# Reading an antibody interface with a TIGR03086 family protein

The starting design was an antibody Fv set against a TIGR03086 family protein from Actinomycetes, possibly a single domain of it.

Target sequence: MTDTLERLPQVLDALAAVAASITPDQLTGPTPCADFDVAALLGHVVGWLESFATGYASPDGVAPAGDAAEVRVQPDEAAARIRRASATLLEAVRGGAAERPLVVGGVGMPGEMALALILGEYLAHGWDLAVATGQSWTPDDEALRRSREFLQTMVTPESRGGDWFGPEVPVAAEAPQLDRFLGFTGRDPGWRRH

Starting design: VH: EVQLQQSGPELVKPGASVKMSCKASGYNFTSYNMHWVKQKPGQGLEWIGFILPRLGLTKYNEKFKGKATLTSDKSSSTAYMELSSLTSKDSAVYYCARNGLERVNLIYWGQGTTLTVSS VL: DVLMTQTPLSLPVSLGDQASISCRSSQSFLNSNGSNFIEWYLQKPGQSPKLLIYKLSNRLSGVPDRFSGSGSGTDFTLKISRVEAEDLGVYYCFQFLYDPYTFGGGTKLEIK

Predicted complex (target, then binder):
């Protein structure tokens, strides 16, 4: 059983709790992701988690890329869908699904690599949603450190250019693990809504 | 039609670096991984790693970490591999190959780039 | 690393013969539908490798039905029911379940 599997449940539970606490008047507010308001980011988060869960639960490890950009969902429904997709994903991975490759929409990788990327994705998007809606985001420091170290082995300055990581934001080596993680993903830890 | 066109043969001295290319056409470059494979003369095949151009992520066979660096340029639909600190053990044909769907791996192959490291 | 051991290393045949190529792995593929991550490639002289069989037993479109793949656990086999001249070359098994992905050492199919 991988280190990622030990850490992912708490992050996904915290993500669902953040989603449940979003109020309807916050849905049109900005987030750290310039392309997403709160509603769009919430739909993005739900849609991709359901695709990952479908892929891991599939005997073939394959799921179509859903239309996550088109998902729109109210906060209570989002929280329920996150919890359901999380349960499906975690059950499949505990049963060995991450031992095989995961393919989502033609993009394939080792299943353990995908799981580690999923942890990083939701560590980052949990913060995006929390800071945009005035909530706290306090994931385990070890999860943050391990995710940042994993991503550092996968992304170099020469290979950055995908849509996932903007330019790294410099953060002091002594900064909190959350700030160091956010900076690596191209996020400003000091971001705040207007 | 999917095509992978690799750069021409290289003759280099020990200790140098070389960067070879694999230009893709006939499909959406960012929708698939690009793999690299080594074949020494008269020997079998070794998987080097892949790059995922959509995300800018790489995965290496541990044997090739520090030796190979995989990059890509989405605007030219081109994948690159740089090999550093060359020795005669690096003399080989190097292939790029694209994965498929539904657990079909290395379905499309480039023609190969021959690297000769002369002492 | 998962070692994929192919036998024989060289397989001389007459045209029209049946050929059988073995690939044995150092790790089991029984878990997680692991056999779905076994593939077979042919490299003809002077050419790049070409995929023949994926998901253990599925022929790629355009591959003749005289090719068949089978096996489970640690033992995998490629059979050619009636060898033709176009089948000559080096055959490789390949696994991409375990990290790193590994090829077998190759089996050269050649005329007696």
């Amino acid at each position: 059983m991988t280190d990622t599997l030990e850490r992912l449940p708490q992050v996904l539970d915290a993500l669902a709790a953040v989603a449940a606490s979003i109020t309807p008047d916050q849905l049109t507010g900005p987030t750290p992701c310039a392309d997403f308001d709160v509603a769009a980011l919430l739909g993005h988060v739900v849609g991709w988690l359901e695709s990952f869960a479908t892929g891991y639960a599939s005997p073939d490890g394959v799921a179509p890329a859903g239309d996550a950009a088109e998902v729109r969902v109210q906060p209570d429904e989002a929280a329920a869908r996150i919890r359901r997709a999380s349960a499906t994903l975690l059950e499949a991975v505990r049963g060995g699904a991450a031992e095989r490759p995961l393919v989502v929409g033609g993009v394939g990788m080792p299943g353990e690599m995908a799981l580690a990327l999923i942890l990083g994705e939701y560590l980052a998007h949990g913060w995006d949603l929390a800071v945009a809606t005035g909530q706290s985001w306090t994931p385990d420091d070890e999860a943050l450190r391990r995710s940042r170290e994993f991503l550092q082995t996968m992304v170099t300055p020469e290979s950055r250019g995908g849509d996932w990581f903007g330019p790294e934001v410099p953060v002091a080596a002594e900064a909190p693990q959350l700030d160091r993680f956010l900076g690596f993903t191209g996020r400003d830890p000091g971001w705040r809504r207007h | 039609e999917v095509q992978l066109q690799q750069s021409g043969p290289e003759l280099v001295k020990p200790g140098a670096s070389v960067k070879m290319s694999c230009k893709a056409s006939g499909y959406n470059f960012t929708s698939y991984n690009m793999h690299w494979v080594k074949q020494k003369p008269g020997q079998g095949l070794e998987w080097i790693g892949f790059i995922l151009p959509r995300l800018g992520l790489t995965k290496y066979n541990e044997k090739f970490k520090g030796k190979a660096t995989l990059t890509s340029d989405k605007s030219s639909s081109t994948a690159y591999m740089e090999l550093s600190s060359l020795t005669s053990k690096d003399s080989a044909v190097y292939y790029c190959a694209r994965n498929g769907l539904e657990r079909v791996n290395l379905i499309y192959w480039g023609q190969g780039t021959t690297l000769t490291v002369s002492s | 690393d998962v070692l994929m051991t192919q036998t024989p290393l060289s397989l001389p045949v007459s045209l029209g013969d049946q050929a059988s190529i073995s690939c044995r792995s150092s790790q089991s593929f029984l878990n997680s539908n692991g056999s779905n991550f076994i593939e077979w490639y042919l490299q003809k002289p002077g050419q790049s490798p070409k995929l023949l069989i994926y998901k253990l037993s599925n022929r790629l479109s355009g591959v003749p039905d005289r090719f068949s793949g089978s096996g489970s656990g640690t033992d995998f086999t490629l059979k050619i029911s009636r060898v033709e001249a176009e089948d000559l070359g080096v055959y490789y098994c390949f696994q991409f379940l375990y990290d790193p992905y590994t090829f077998g050492g190759g089996t050269k199919l050649e005329i007696k």

All structures and outcomes here were computed rather than measured, so the effects on binding are predictions that may be mistaken. Numbering runs sequentially along each chain and follows no antibody scheme.

The heavy chain leaned mainly on CDR-H2. Its F50 lay against target M109, P110 and M113, while L55 and L57 met a hydrophobic patch around target W164. Heavy-chain N33 hydrogen-bonded to the backbone of target G108, and heavy-chain R103 formed a salt bridge with target D60. The light chain also reached D60 and covered target R100 and P101.

Each step made one or more swaps in the parent sequence, meaning the best design up to that point, and was compared with it.

## 1. Heavy-chain N33R

Heavy-chain N33R was far inferior by the score and was discarded. The asparagine in CDR-H1 had hydrogen-bonded to the backbone of target G108, whereas the arginine variant could not be placed reliably. A short amide suits a nearby strand backbone, and arginine was probably too long for that space.

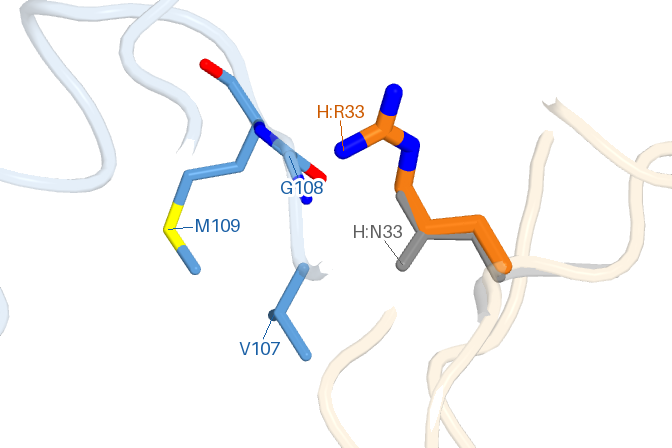
Heavy-chain N33R, overlaid on the earlier pose near target V107, G108 and M109, with the old side chain gray, the new one orange and target residues blue. In every panel, a dashed line is a polar contact in that particular model; the description keeps to bonds found in a majority of the models.

## 2. Heavy-chain Y32W

With heavy-chain Y32W, the design was greatly inferior by the score, so the parent sequence stayed. The tyrosine had only grazed target G106, and tryptophan left the pose uncertain. So light a contact hardly explains the loss, although the larger ring may have disturbed CDR-H1.

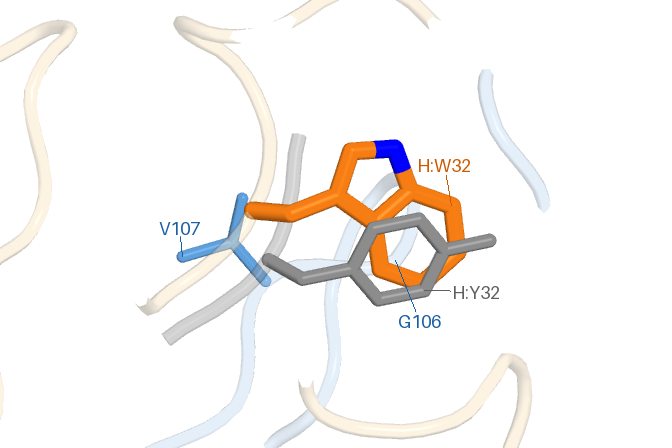
Heavy-chain Y32W beside target G106 and V107.

## 3. Light-chain F37Y

Light-chain F37Y proved superior by the score and became the parent sequence. Phenylalanine in CDR-L1 had rested against target R100 and P101. Tyrosine kept that packing and added a hydrogen bond to the backbone of target D60. The added hydroxyl plausibly supplied the gain, even though light-chain S32 lost its packing against target R100.

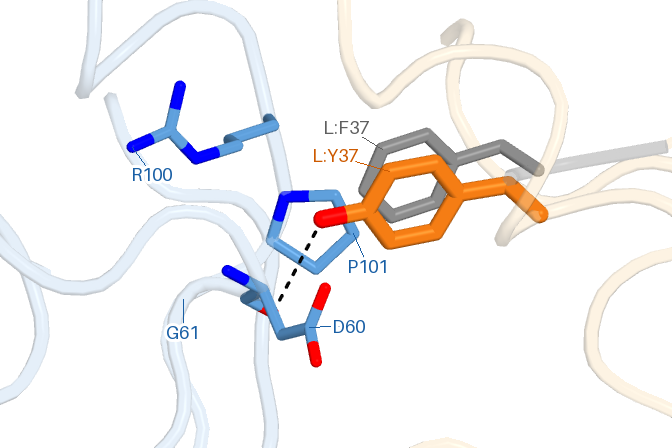
Light-chain F37Y among target D60, G61, R100 and P101.

## 4. Heavy-chain Y32L and L55R, light-chain S32K

Together, heavy-chain Y32L and L55R and light-chain S32K were far inferior by the score and were dropped. In the parent sequence, heavy-chain Y32 had rested on target G106 and heavy-chain L55 on target W164, while light-chain S32 had no lasting contact. No dependable pose emerged. Putting a charge in place of the leucine may have hurt, but the swaps could not be separated.

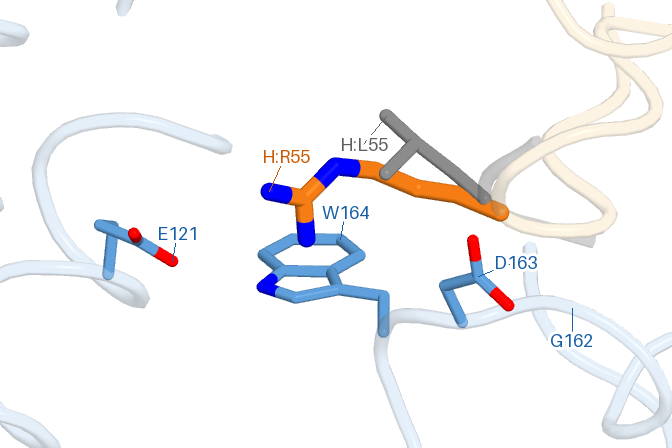
Heavy-chain L55R, overlaid on the earlier pose near target E121, G162, D163 and W164.

## 5. Light-chain L30D

Light-chain L30D gave a design that was superior by the score, and it was carried forward. Neither leucine nor aspartate touched the target consistently from this CDR-L1 position. Elsewhere, heavy-chain T58 regained a backbone-to-backbone hydrogen bond with target M154 that the starting design had shown. The local contacts did not explain the improvement.

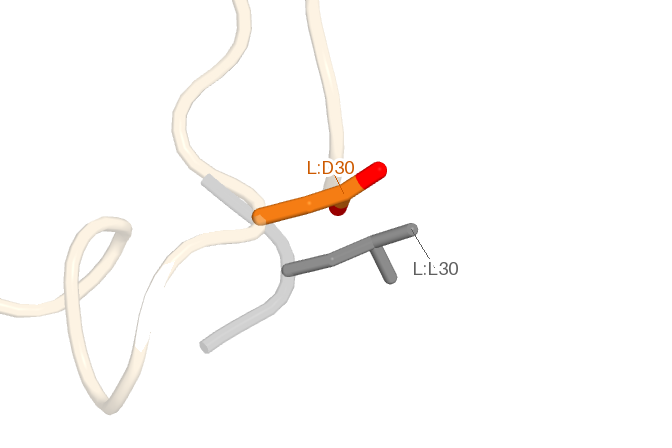
Light-chain L30D, with no target residue near enough to draw.

## 6. Heavy-chain L55R, T58V and R103G

The combination of heavy-chain L55R, T58V and R103G was inferior by the score, by a wide margin, and was rejected. L55 had lain against target W164, T58 had hydrogen-bonded to the backbone of target M154, and R103 had paired with target D60. The variant had no trustworthy placement. Valine lacks threonine's hydroxyl and glycine cannot form a salt bridge, so several losses may have added up.

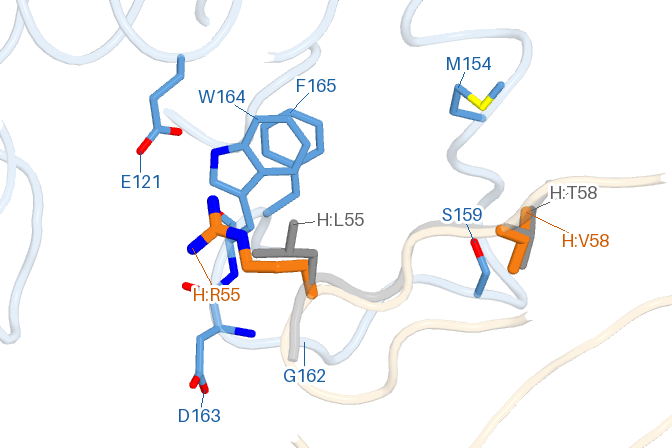
Heavy-chain L55R and T58V, overlaid on the earlier pose near target E121, M154, S159 and G162 to F165.

## 7. Heavy-chain T58W

On its own, heavy-chain T58W was far inferior by the score and was not kept. Threonine's hydrogen bonds to target M154 gave way to glancing contacts with target M113, T153 and M154. The pose shifted, separating heavy-chain F50 from target M113, heavy-chain G56 from target S159 and heavy-chain L57 from target V155. The bulky indole seems to have pried CDR-H2 out of its seat.

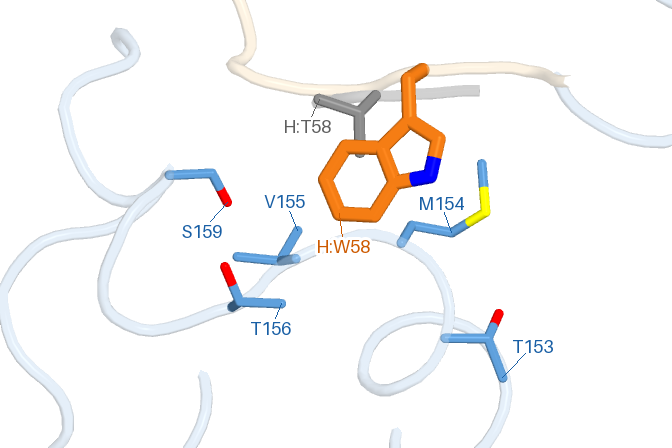
Heavy-chain T58W beside target T153 to T156 and S159.

## 8. Heavy-chain L55N and L101R, light-chain N31K

Heavy-chain L55N and L101R with light-chain N31K came out greatly inferior by the score, leaving the parent sequence in place. Heavy-chain L101 had only brushed target G105 and G106, and light-chain N31 had brushed target E99. The firmest contact at stake was heavy-chain L55 on target W164, which a small polar amide would probably cover poorly. With the new pose unresolved, the cause remained open.

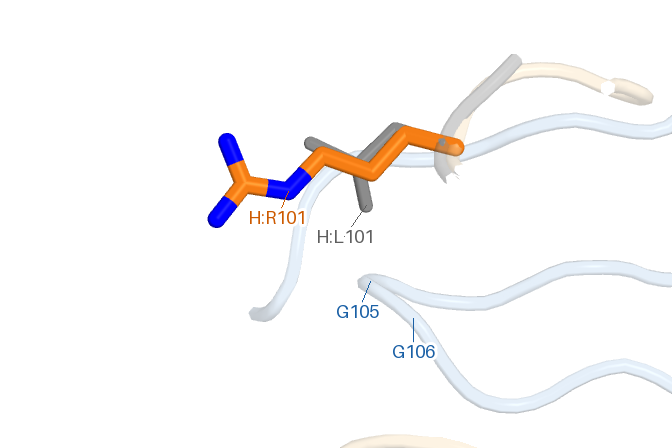
Heavy-chain L101R, overlaid on the earlier pose near target G105 and G106.

## 9. Heavy-chain N33Y and L101N, light-chain Y37E

The variant carrying heavy-chain N33Y and L101N and light-chain Y37E was far inferior by the score and was set aside. It replaced the amide bonded to target G108, the leucine near target G105 and G106, and the ring on target R100 and P101. No reliable pose resulted. Glutamate near target D60 might have been repelled, and tyrosine might have crowded G108, but neither effect was isolated.

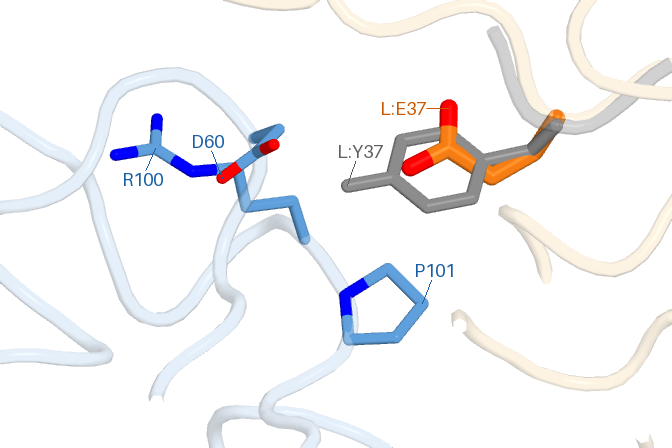
Light-chain Y37E, overlaid on the earlier pose near target D60, R100 and P101.

## 10. Heavy-chain L55F and L101V, light-chain K55R

Heavy-chain L55F and L101V plus light-chain K55R made the design much inferior by the score, and none was retained. Heavy-chain L55 had sat on target W164, with only faint contacts from heavy-chain L101 to target G105 and G106 and from light-chain K55 to target D60. The variant's placement was uncertain. Each swap preserved hydrophobicity or charge, which suggests that shape mattered at one or more of these positions.

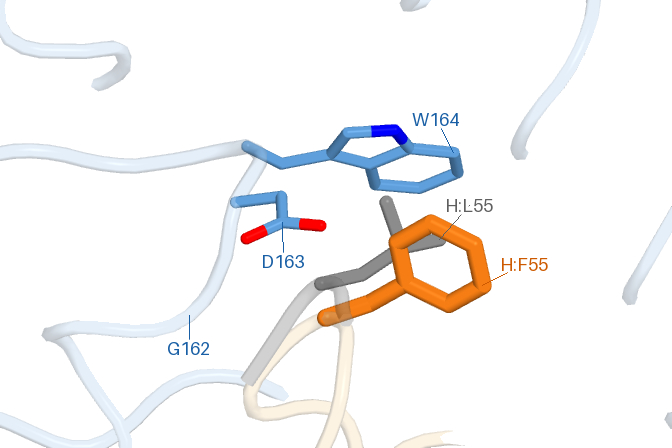
Heavy-chain L55F beside target G162, D163 and W164.

## 11. Heavy-chain L57V, light-chain S32K and N33Y

Heavy-chain L57V with light-chain S32K and N33Y was superior by the score, and all three entered the parent sequence. Heavy-chain L57 had contacted target L117, M154 and V155, whereas the shorter valine settled against M154 and W164. Light-chain position 32 traded a faint contact with target R100 for one with G95. Light-chain Y33 gave up asparagine's hydrogen bond to the backbone of target P59 and lay against R100.

Aromatic rings pair well with arginine, and valine kept its patch hydrophobic, so either could have helped. No swap could be credited alone.

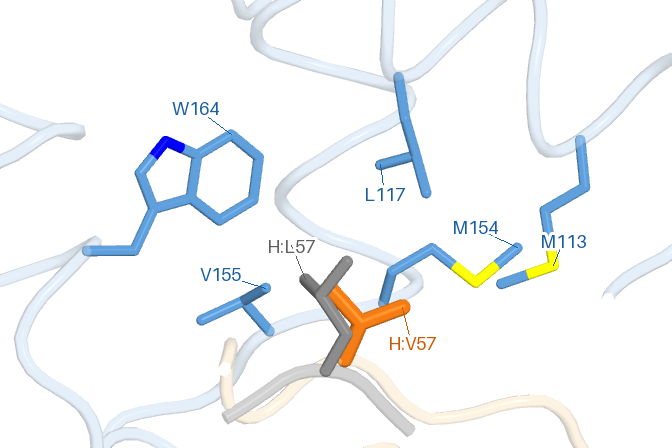
Heavy-chain L57V among target M113, L117, M154, V155 and W164.

## 12. Heavy-chain E102D

Heavy-chain E102D was about level by the score, so the parent sequence stood. Glutamate in CDR-H3 had skimmed target V62, and aspartate skimmed V62, V103 and G105. Light-chain F96 picked up packing against target P101 without evident benefit. Neither acid had a firm partner, which may explain why its length mattered little.

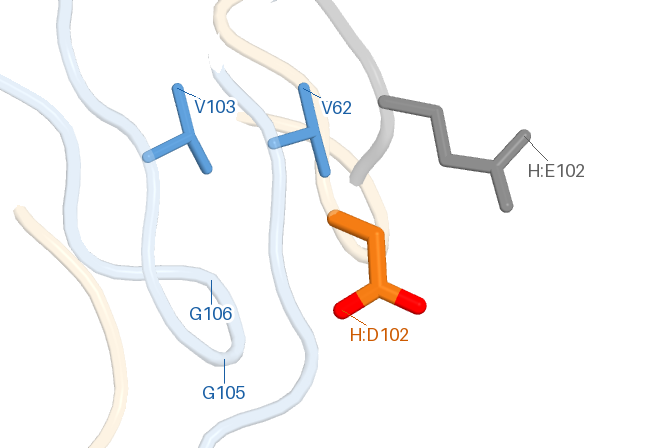
Heavy-chain E102D near target V62, V103, G105 and G106, with the old binder overlaid on the new pose.

## 13. Heavy-chain S31F, G56D and R103G

Swapping in heavy-chain S31F, G56D and R103G left the design far inferior by the score, and it was abandoned. The pose moved. Position 31 went from brushing target G106 and V107 to lying on E91, position 56 lost its backbone hydrogen bond to target S159, and position 103 left target D60 and merely grazed R100.

Heavy-chain F50, V57 and T58 also lost their respective contacts with target M113, W164 and M154. Glycine permits backbone shapes that other residues resist, so G56D may have distorted CDR-H2, though the other swaps could have contributed.

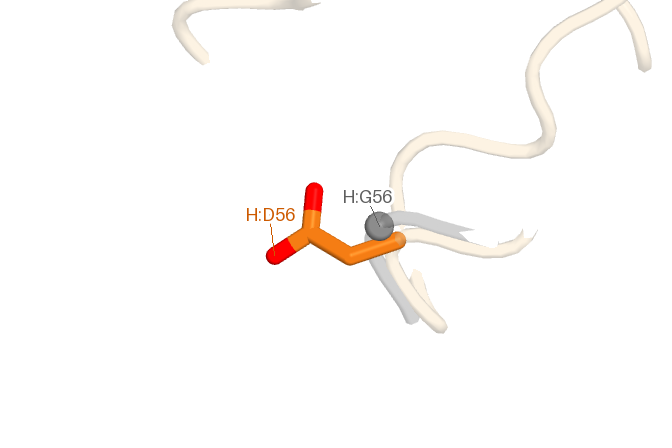
Heavy-chain G56D, with the old binder overlaid on the new pose and no target residue near enough to draw.

## 14. Heavy-chain L101M

By the score, heavy-chain L101M was essentially unchanged, and leucine stayed. Methionine packed against target G105, where leucine had only brushed G105 and G106. Glycines offer little surface to bury, so the closer contact probably added little.

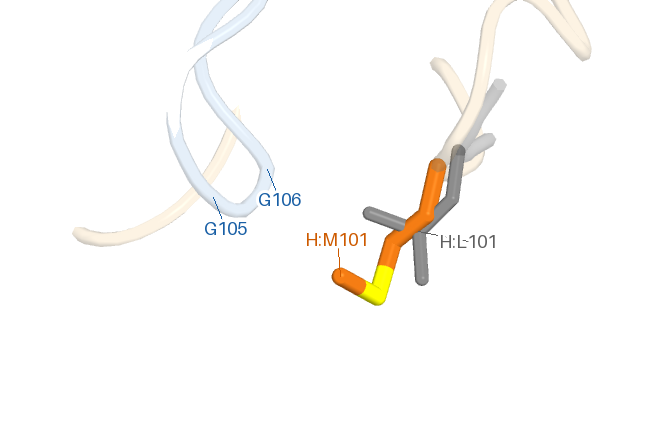
Heavy-chain L101M beside target G105 and G106.

## 15. Heavy-chain T58L

Heavy-chain T58L roughly tied with the parent sequence by the score and was not adopted. Leucine kept the backbone-to-backbone hydrogen bond with target M154 and exchanged threonine's additional hydrogen bond for packing on M154 and S159. Heavy-chain R54 also gained a salt bridge with target D163. Set beside step 7, this suggested that the hydroxyl was dispensable provided the side chain let the backbones pair.

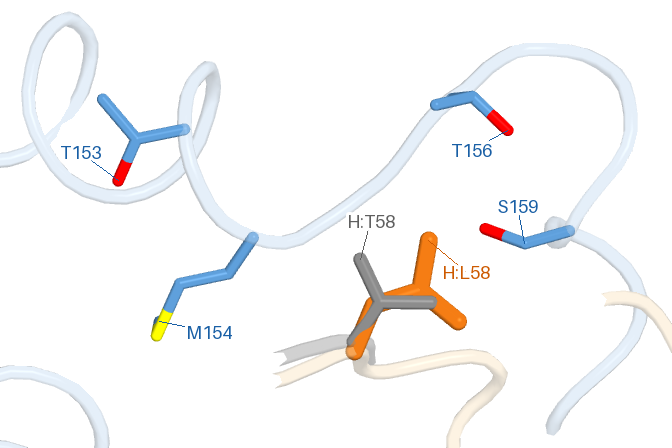
Heavy-chain T58L beside target T153, M154, T156 and S159.

## 16. Light-chain Y37R

Light-chain Y37R was far inferior by the score, so tyrosine remained. Its ring had covered target R100 and P101, and the arginine variant found no convincing pose. Losing the flat surface and placing a positive charge beside R100 were both plausible causes. The glutamate variant in step 9 had also fared badly, consistent with a need for a ring here.

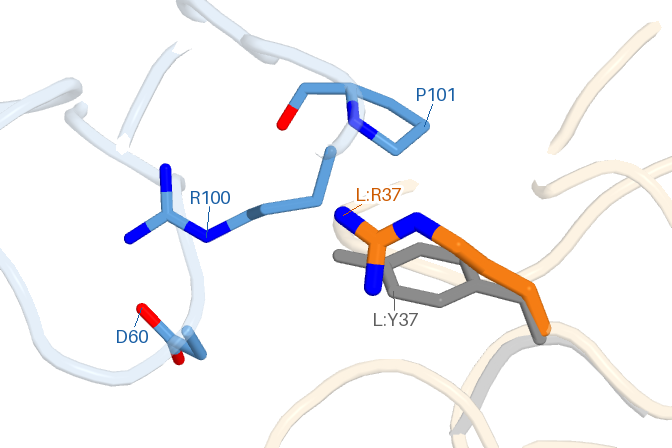
Light-chain Y37R, overlaid on the earlier pose near target D60, R100 and P101.

## 17. Light-chain L97F

Light-chain L97F was neither clearly superior nor inferior by the score, and the parent sequence was kept. Leucine in CDR-L3 had rested on target R100, and phenylalanine reached both E99 and R100. Either hydrophobic side chain apparently covered the arginine adequately.

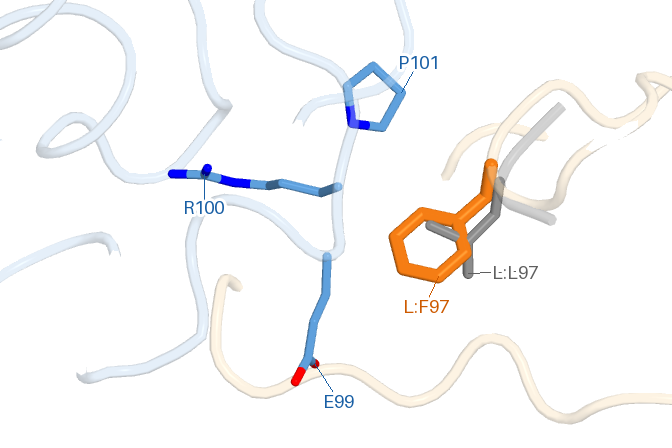
Light-chain L97F beside target E99, R100 and P101.

## The final design and what the target favors

The best design came from step 11 and was far superior to the start by the score, with a confidently predicted interface. It carried heavy-chain L57V and light-chain L30D, S32K, N33Y and F37Y.

Final design: VH: EVQLQQSGPELVKPGASVKMSCKASGYNFTSYNMHWVKQKPGQGLEWIGFILPRLGVTKYNEKFKGKATLTSDKSSSTAYMELSSLTSKDSAVYYCARNGLERVNLIYWGQGTTLTVSS VL: DVLMTQTPLSLPVSLGDQASISCRSSQSFDNKYGSNYIEWYLQKPGQSPKLLIYKLSNRLSGVPDRFSGSGSGTDFTLKISRVEAEDLGVYYCFQFLYDPYTFGGGTKLEIK

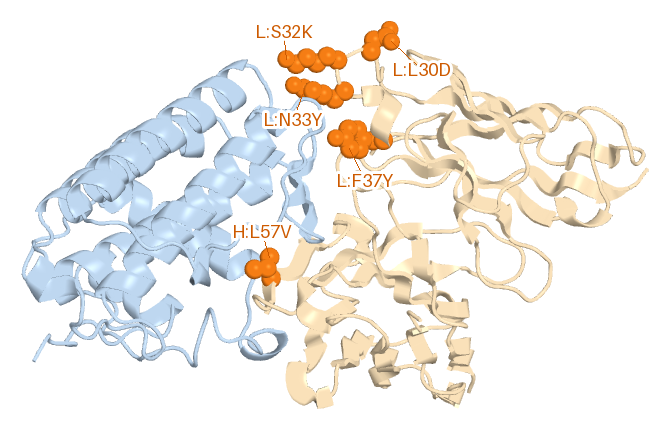
The whole final complex, with the target pale blue, the binder pale orange and side chains that differ from the start as orange spheres.

On the heavy chain, the predictions favored hydrophobic cover: F50 on target M109, P110 and M113, L52 on V107, L55 on W164, and V57 on M154 and W164. Hydrogen bonds complemented this, from heavy-chain N33 to target G108, G56 to S159, and T58 to M154. Position 58 accepted threonine or leucine. The final model also paired heavy-chain K74 with target D163 and kept heavy-chain R103 against target D60.

On the light chain, the predictions favored uncharged rings and hydrophobic side chains around target R100 and P101. Tyrosine was preferred at 37, although its hydrogen bond to target D60 did not persist in the final model. Tyrosine at 33 belonged to a favorable combination, and leucine or phenylalanine served at 97.

The predictions argued against arginine at heavy-chain 33 or light-chain 37, and against tryptophan at heavy-chain 32 or 58. Replacing heavy-chain L55, G56 or R103 also looked risky, though those swaps were only tested alongside others.